# Fitting a minibinder to the greasy face of YedF

A patch of methionine, leucine and phenylalanine bordered by charged side chains poses a double problem: a binder must cover the nonpolar surface while giving the polar border partners to replace its water. Such a site lies on the sulfurtransferase-like selenium metabolism protein YedF from Eubacteriales, approached here by an 89-residue minibinder.

Target sequence: MASLADKMLILKGERMGEGDLELGHKMMRGFLKMLSKQSIKPKSIFFLGDSVRLATKNSQVLEFLQQIQEDGVELLLCKAAVEWYQIEGEIAIGKVTSTGLWLERLGSLEVISL

Starting binder: GLSEEELRELLSEEDFDFSPEMFQFLLRFPDPFQDFVDKLQSLMEQLKEAEDEEEREEIAEEIQQAMEEFEAEVEAYQERQEAEAAAEN

All structures and binding outcomes here come from computation, and none has been measured. Each variant is built on the best design so far and compared with it, and mutations always refer to the binder.

## The nonpolar centre

The first variant combines L26F, P30N and F33Y. The binder's L26, in helix 2, rests against target F31 and L114, while in helix 3 its P30 grazes target S113 and L114 and its F33 grazes target M16. Once these mutations are introduced, the design becomes a weaker binder in the prediction. No reliable pose emerges, and the loss cannot be assigned to any one change.

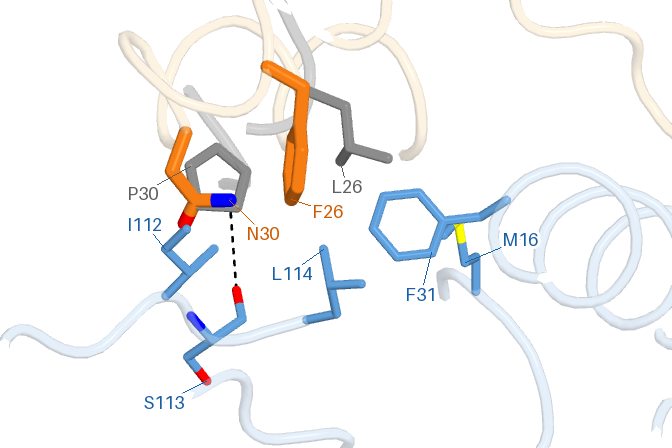
L26F and P30N near target M16, F31 and I112 to L114, with old side chains gray, new ones orange and target residues blue. The close-ups each come from a single predicted structure, whose polar contacts are dashed; the text counts only contacts that most of the models share.

Next come F18W and L40V. The binder's loop residue F18 lies across target M27, G30 and F31, and its L40, in helix 3, meets target L23. The predicted hold on the target is looser, with no dependable placement. Tryptophan may be too bulky against the target helix, or valine too short.

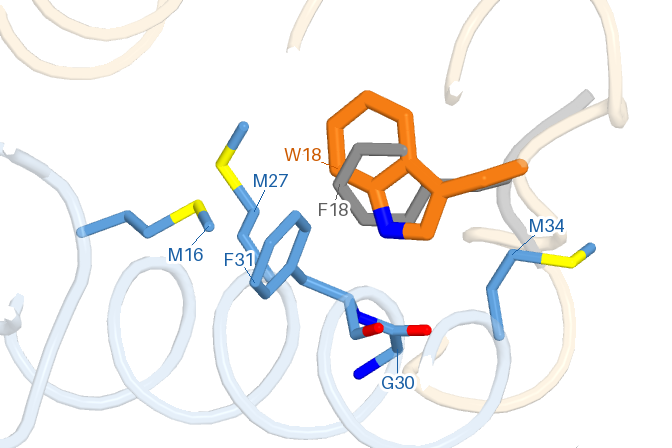
F18W beside target M27, G30, F31 and M34.

L26A with M44F trims the binder's contact with target F31 and L114 and enlarges a helix 3 residue that skims target L23. With both in place, predicted binding stays about level, and neither is kept. Alanine only brushes target L114, while phenylalanine settles against target L23, so a loss and a gain may cancel.

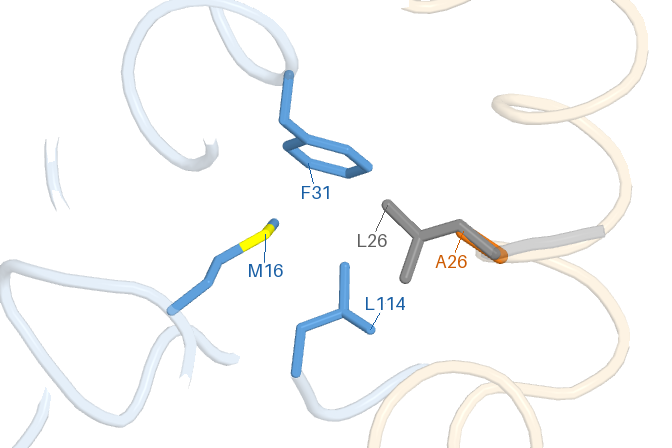
L26A near target M16, F31 and L114.

The following variant carries F23G, L26I and E45Q. In helix 2, binder F23 spans target F31, M34, L35 and Q38, next to the L26 contact; binder E45 has no steady partner. Interaction is predicted to be strongly disfavoured, and the pose is uncertain. Glycine removes a broad contact and tends to destabilize helices, making it a plausible but unisolated cause.

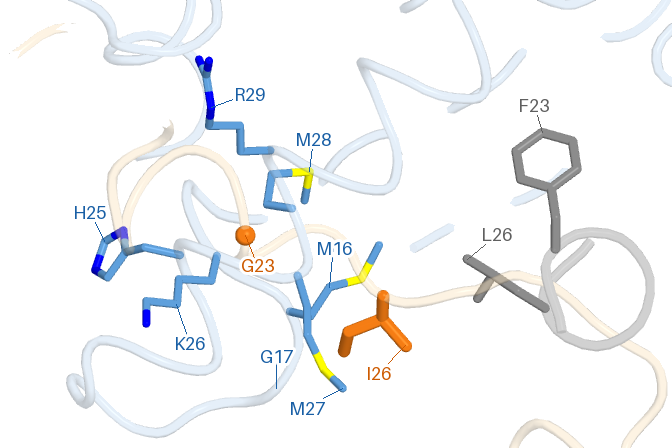
F23G and L26I, with the variant laid onto the earlier design's pose, shown with target M16, G17 and H25 to R29.

F16L, Q24M and L26Y arrive together. Besides the L26 contact, they alter binder F16, which leans on target K26 and M27, and binder Q24, which touches target M1 and hydrogen-bonds to the A2 backbone. Once they are introduced, modelled binding weakens and no clear pose remains. Methionine cannot make glutamine's hydrogen bond, though either other change could also matter.

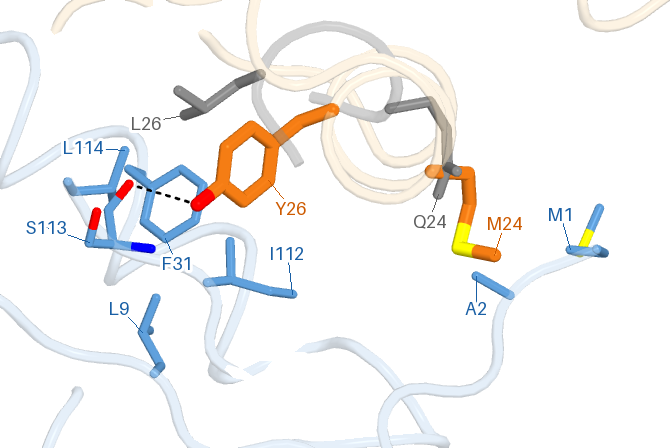
L26Y and Q24M among target M1, A2, L9, F31 and I112 to L114.

V37T alters a helix 3 valine nestled against target M16 and M27. The expected effect is a looser hold, and the model cannot place the binder with confidence. Threonine has nearly valine's shape, so the likely cost is putting a hydroxyl between two methionines.

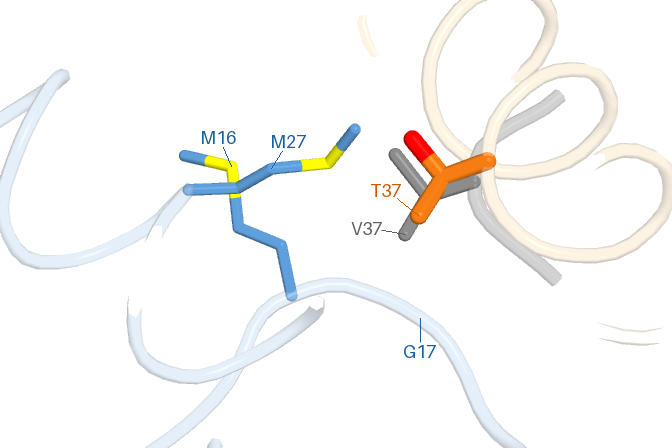
V37T beside target M16, G17 and M27.

L27I changes a helix 2 leucine that contacts target L4 and F31. With it in place, predicted binding rises, and this becomes the best design so far. Isoleucine lies along target A2, S3 and L4, while binder F23 gains target L4 and binder Q34 gains target L114. Branching nearer the backbone seems to suit the target's N-terminal stretch.

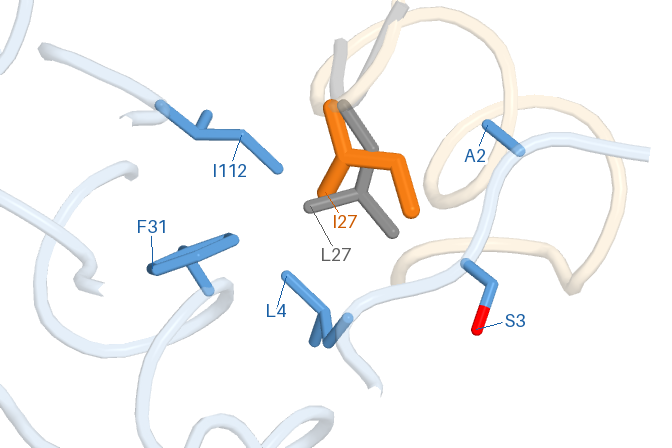
L27I with target A2, S3, L4, F31 and I112.

## The binder's loop and the edges of the site

F16L now appears alone, replacing the ring that leans on target K26 and M27. Under this variant, the modelled interaction is disfavoured. Leucine keeps the same partners, but probably covers them less fully than a flat ring.

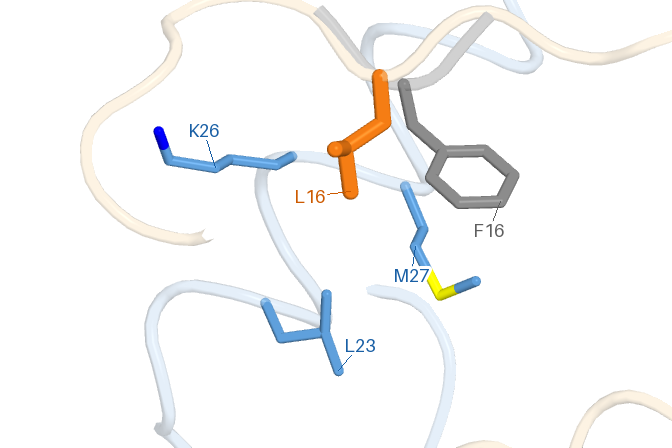
F16L near target L23, K26 and M27.

E13V changes a loop residue whose backbone hydrogen-bonds to target K26. Once it is introduced, the binder is predicted to be weaker. That bond survives, but contacts shift elsewhere, including the loss of binder Q34's bond to the target G17 backbone. Glutamate may simply suit this lysine- and arginine-bearing edge better.

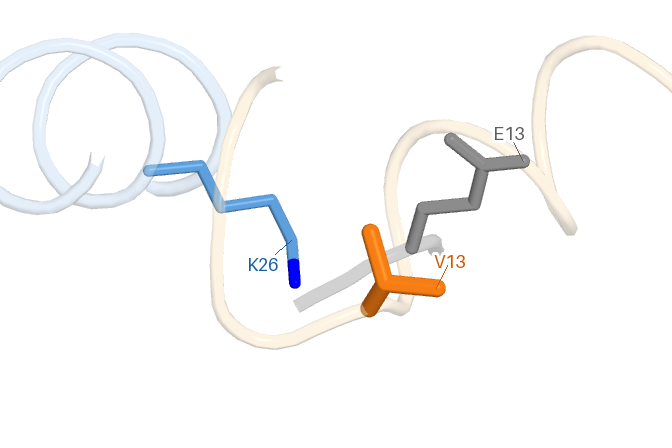
E13V beside target K26.

Q78N shortens a helix 4 residue that only brushes target M1. The computed hold is looser, with no trustworthy pose. So faint a contact does not explain the result.

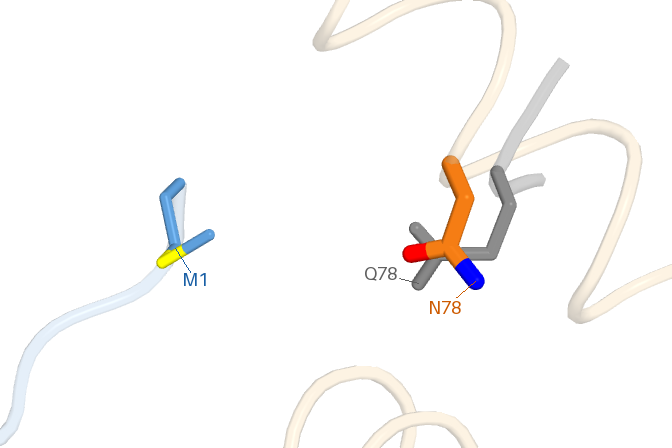
Q78N near target M1.

## Helices 2 and 3 across the target's face

F23V shrinks the binder ring that now reaches target L4, F31, M34, L35 and Q38. With valine in place, predicted binding falls sharply and the pose becomes uncertain. This single mutation suggests that F23 is an anchor whose reach a small side chain cannot match, consistent with the glycine variant.

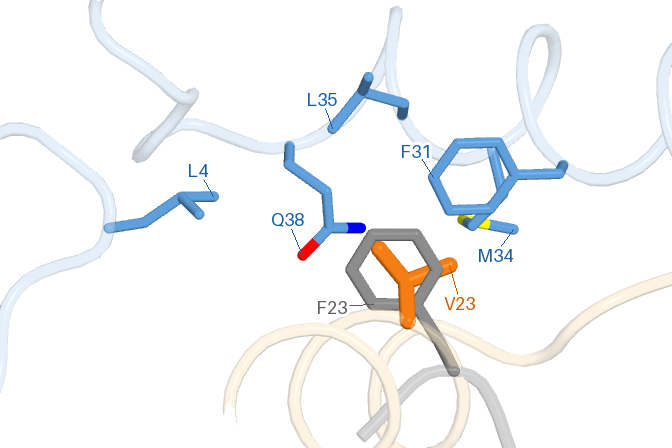
F23V amid target L4, F31, M34, L35 and Q38.

The next variant joins S12Q, L26D and L40M. Binder S12 makes a backbone hydrogen bond to target K26, binder L26 now touches target M16, F31 and L114, and binder L40 meets target L23. Interaction is predicted to be heavily disfavoured, with no settled placement. Burying aspartate's charge among nonpolar residues is the likeliest cost, although it is not tested alone.

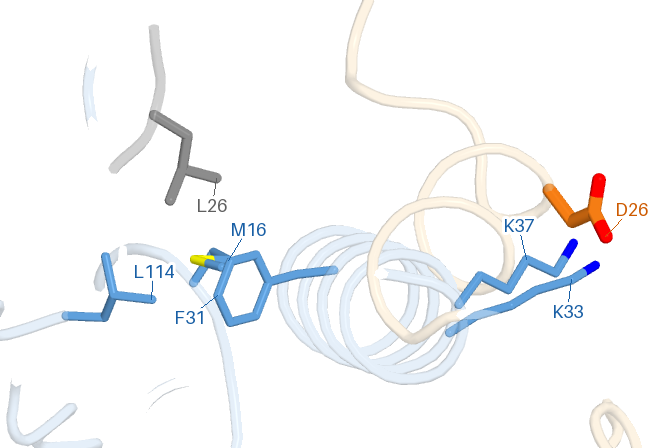
L26D, with the variant laid onto the earlier design's pose, shown with target M16, F31, K33, K37 and L114.

L26I is paired with Q81E, changing that same leucine and a helix 4 glutamine that grazes target M1. Once they are introduced, the design becomes a far tighter binder in the prediction, and both are carried forward. Isoleucine keeps target F31 and L114, glutamate hydrogen-bonds to the target M1 backbone, and binder Q41 gains a bond to the target M16 backbone. Better fit, the new bonds or both could be responsible. The earlier loss with L26I thus more likely reflects its companions.

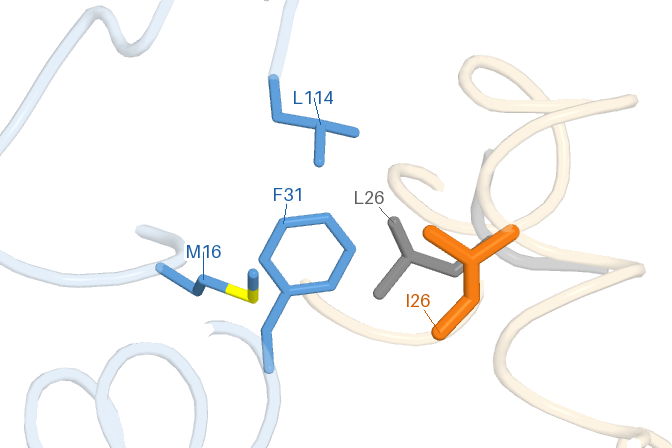
L26I beside target M16, F31 and L114.

I26F, Q41T and E54A follow. Binder I26 contacts target F31 and L114; binder Q41 hydrogen-bonds to the backbone of target M16 and D20 and touches G17 to G19, L23 and M27; binder E54 has no steady partner. The predicted hold is tighter, and all three join the best design so far.

Phenylalanine extends to target L9 and I112, plausibly filling more of the nonpolar surface. Threonine hydrogen-bonds to the target G19 backbone, its own backbone bonds with that of target D20, and binder E45 no longer crowds D20 with a like charge. Alanine makes no steady contact. The credit cannot be divided, and since F26 also appeared in a weaker variant, its value may depend on its surroundings.

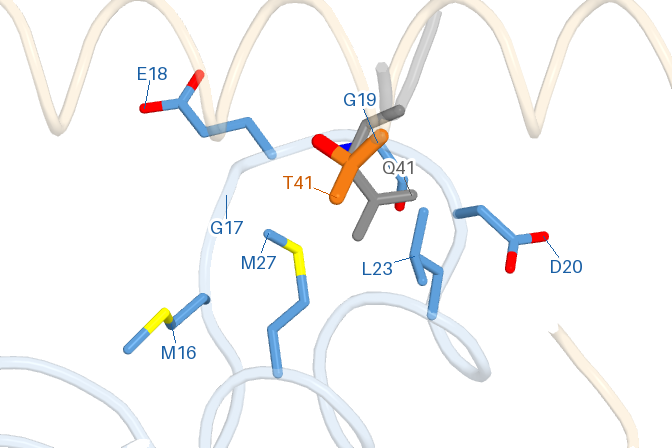
Q41T against target M16 to D20, L23 and M27.

## Around the target's acidic loop

E45Q and Q78M change a binder glutamate lying against target G19 and D20 and a glutamine that now has no steady partner. With both in place, computed binding stays roughly level, so neither is retained. Q45 keeps the same neighbours and M78 finds none, suggesting that the charge at position 45 matters little here.

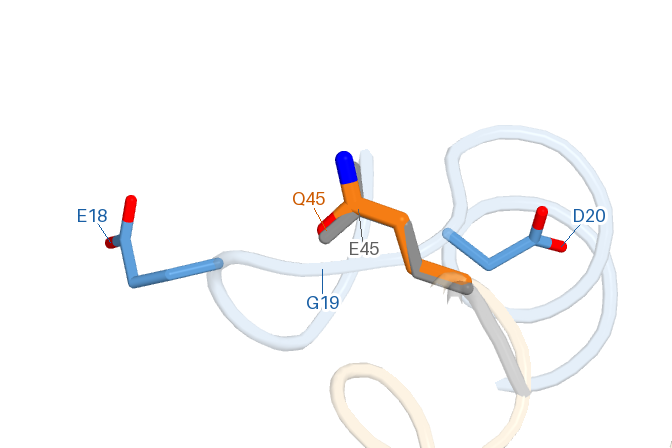
E45Q beside target E18, G19 and D20.

Another variant combines L10Y, F26Y and K48M. Binder L10 skims target L23 and K26, binder F26 touches target L9, F31, I112 and L114, and binder K48 forms salt bridges with target D20 and E22. Interaction is expected to be disfavoured. Y10 has no steady contact, Y26 loses target L9 but bonds to the S113 backbone, and M48 only brushes target D20. The lost salt bridges are a plausible cause, as is a hydroxyl in the nonpolar patch.

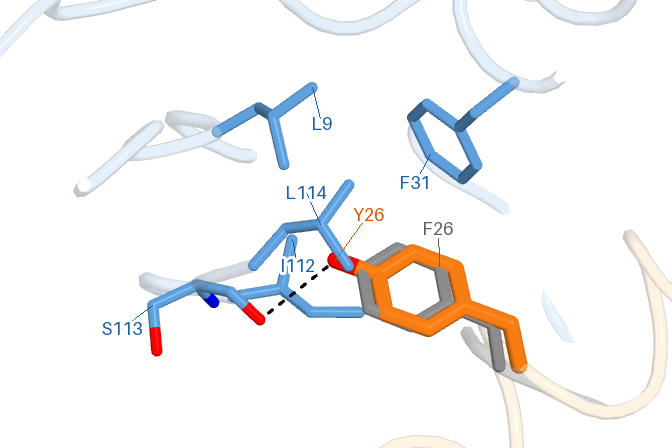
F26Y among target L9, F31 and I112 to L114.

L11D, F36M and M44L alter binder L11, whose backbone bonds to target K26, binder F36, which grazes target M27, and binder M44, which lies against target D20 and L23. Once they are introduced, the binder is predicted to be much weaker. D11 loses the hydrogen bond and sits near target E22 and K26, M36 has no steady contact, and L44 keeps only target L23. The loop bond between the backbones of binder F16 and target K26 also disappears, so disturbed loop geometry may contribute.

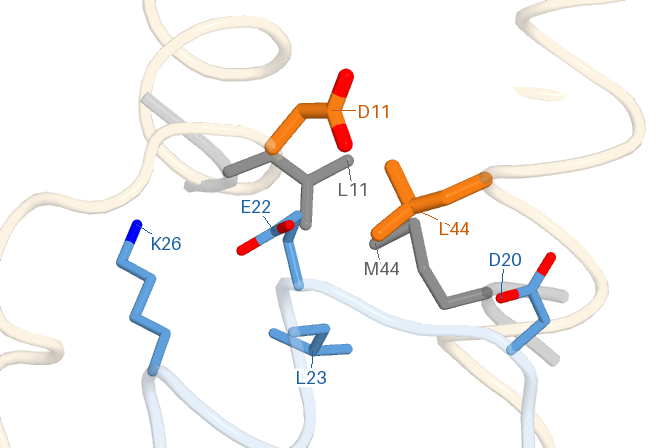
L11D and M44L near target D20, E22, L23 and K26.

## What this target wants

The best design overall carries L26F, L27I, Q41T, E54A and Q81E. Its predicted binding is far better than the starting binder's, and its modelled interface is confident.

Final binder: GLSEEELRELLSEEDFDFSPEMFQFFIRFPDPFQDFVDKLTSLMEQLKEAEDEAEREEIAEEIQQAMEEFEAEVEAYQEREEAEAAAEN

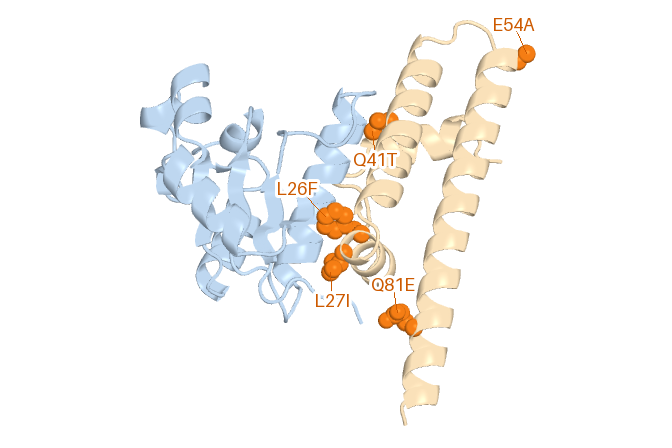
The final complex, with the target pale blue, the binder pale orange and side chains that differ from the start as orange spheres.

The predictions favour a nonpolar centre: a large ring at binder position 23 against target F31, M34 and L35, isoleucine at 27 along the target's N-terminus, and valine at 37 between target M16 and M27. Position 26 appears to suit isoleucine or phenylalanine, though neither is tested alone. The loop's F16 and F18 cover target M27, while binder L40 and M44 cover target L23.

Around this centre, the favoured design matches charges, with binder E14 and D15 facing target R29, D15 also reaching K33, and binder K48 facing target D20 and E22. Binder T41 and E81 supply hydrogen bonds to the target's backbone.

The predictions argue against shrinking binder F23 or F16, making position 37 polar, or replacing E13 with valine or Q78 with asparagine. More tentatively, because these changes came in combinations, they discourage a charge or hydroxyl at position 26, aspartate at 11 and removal of the lysine at 48.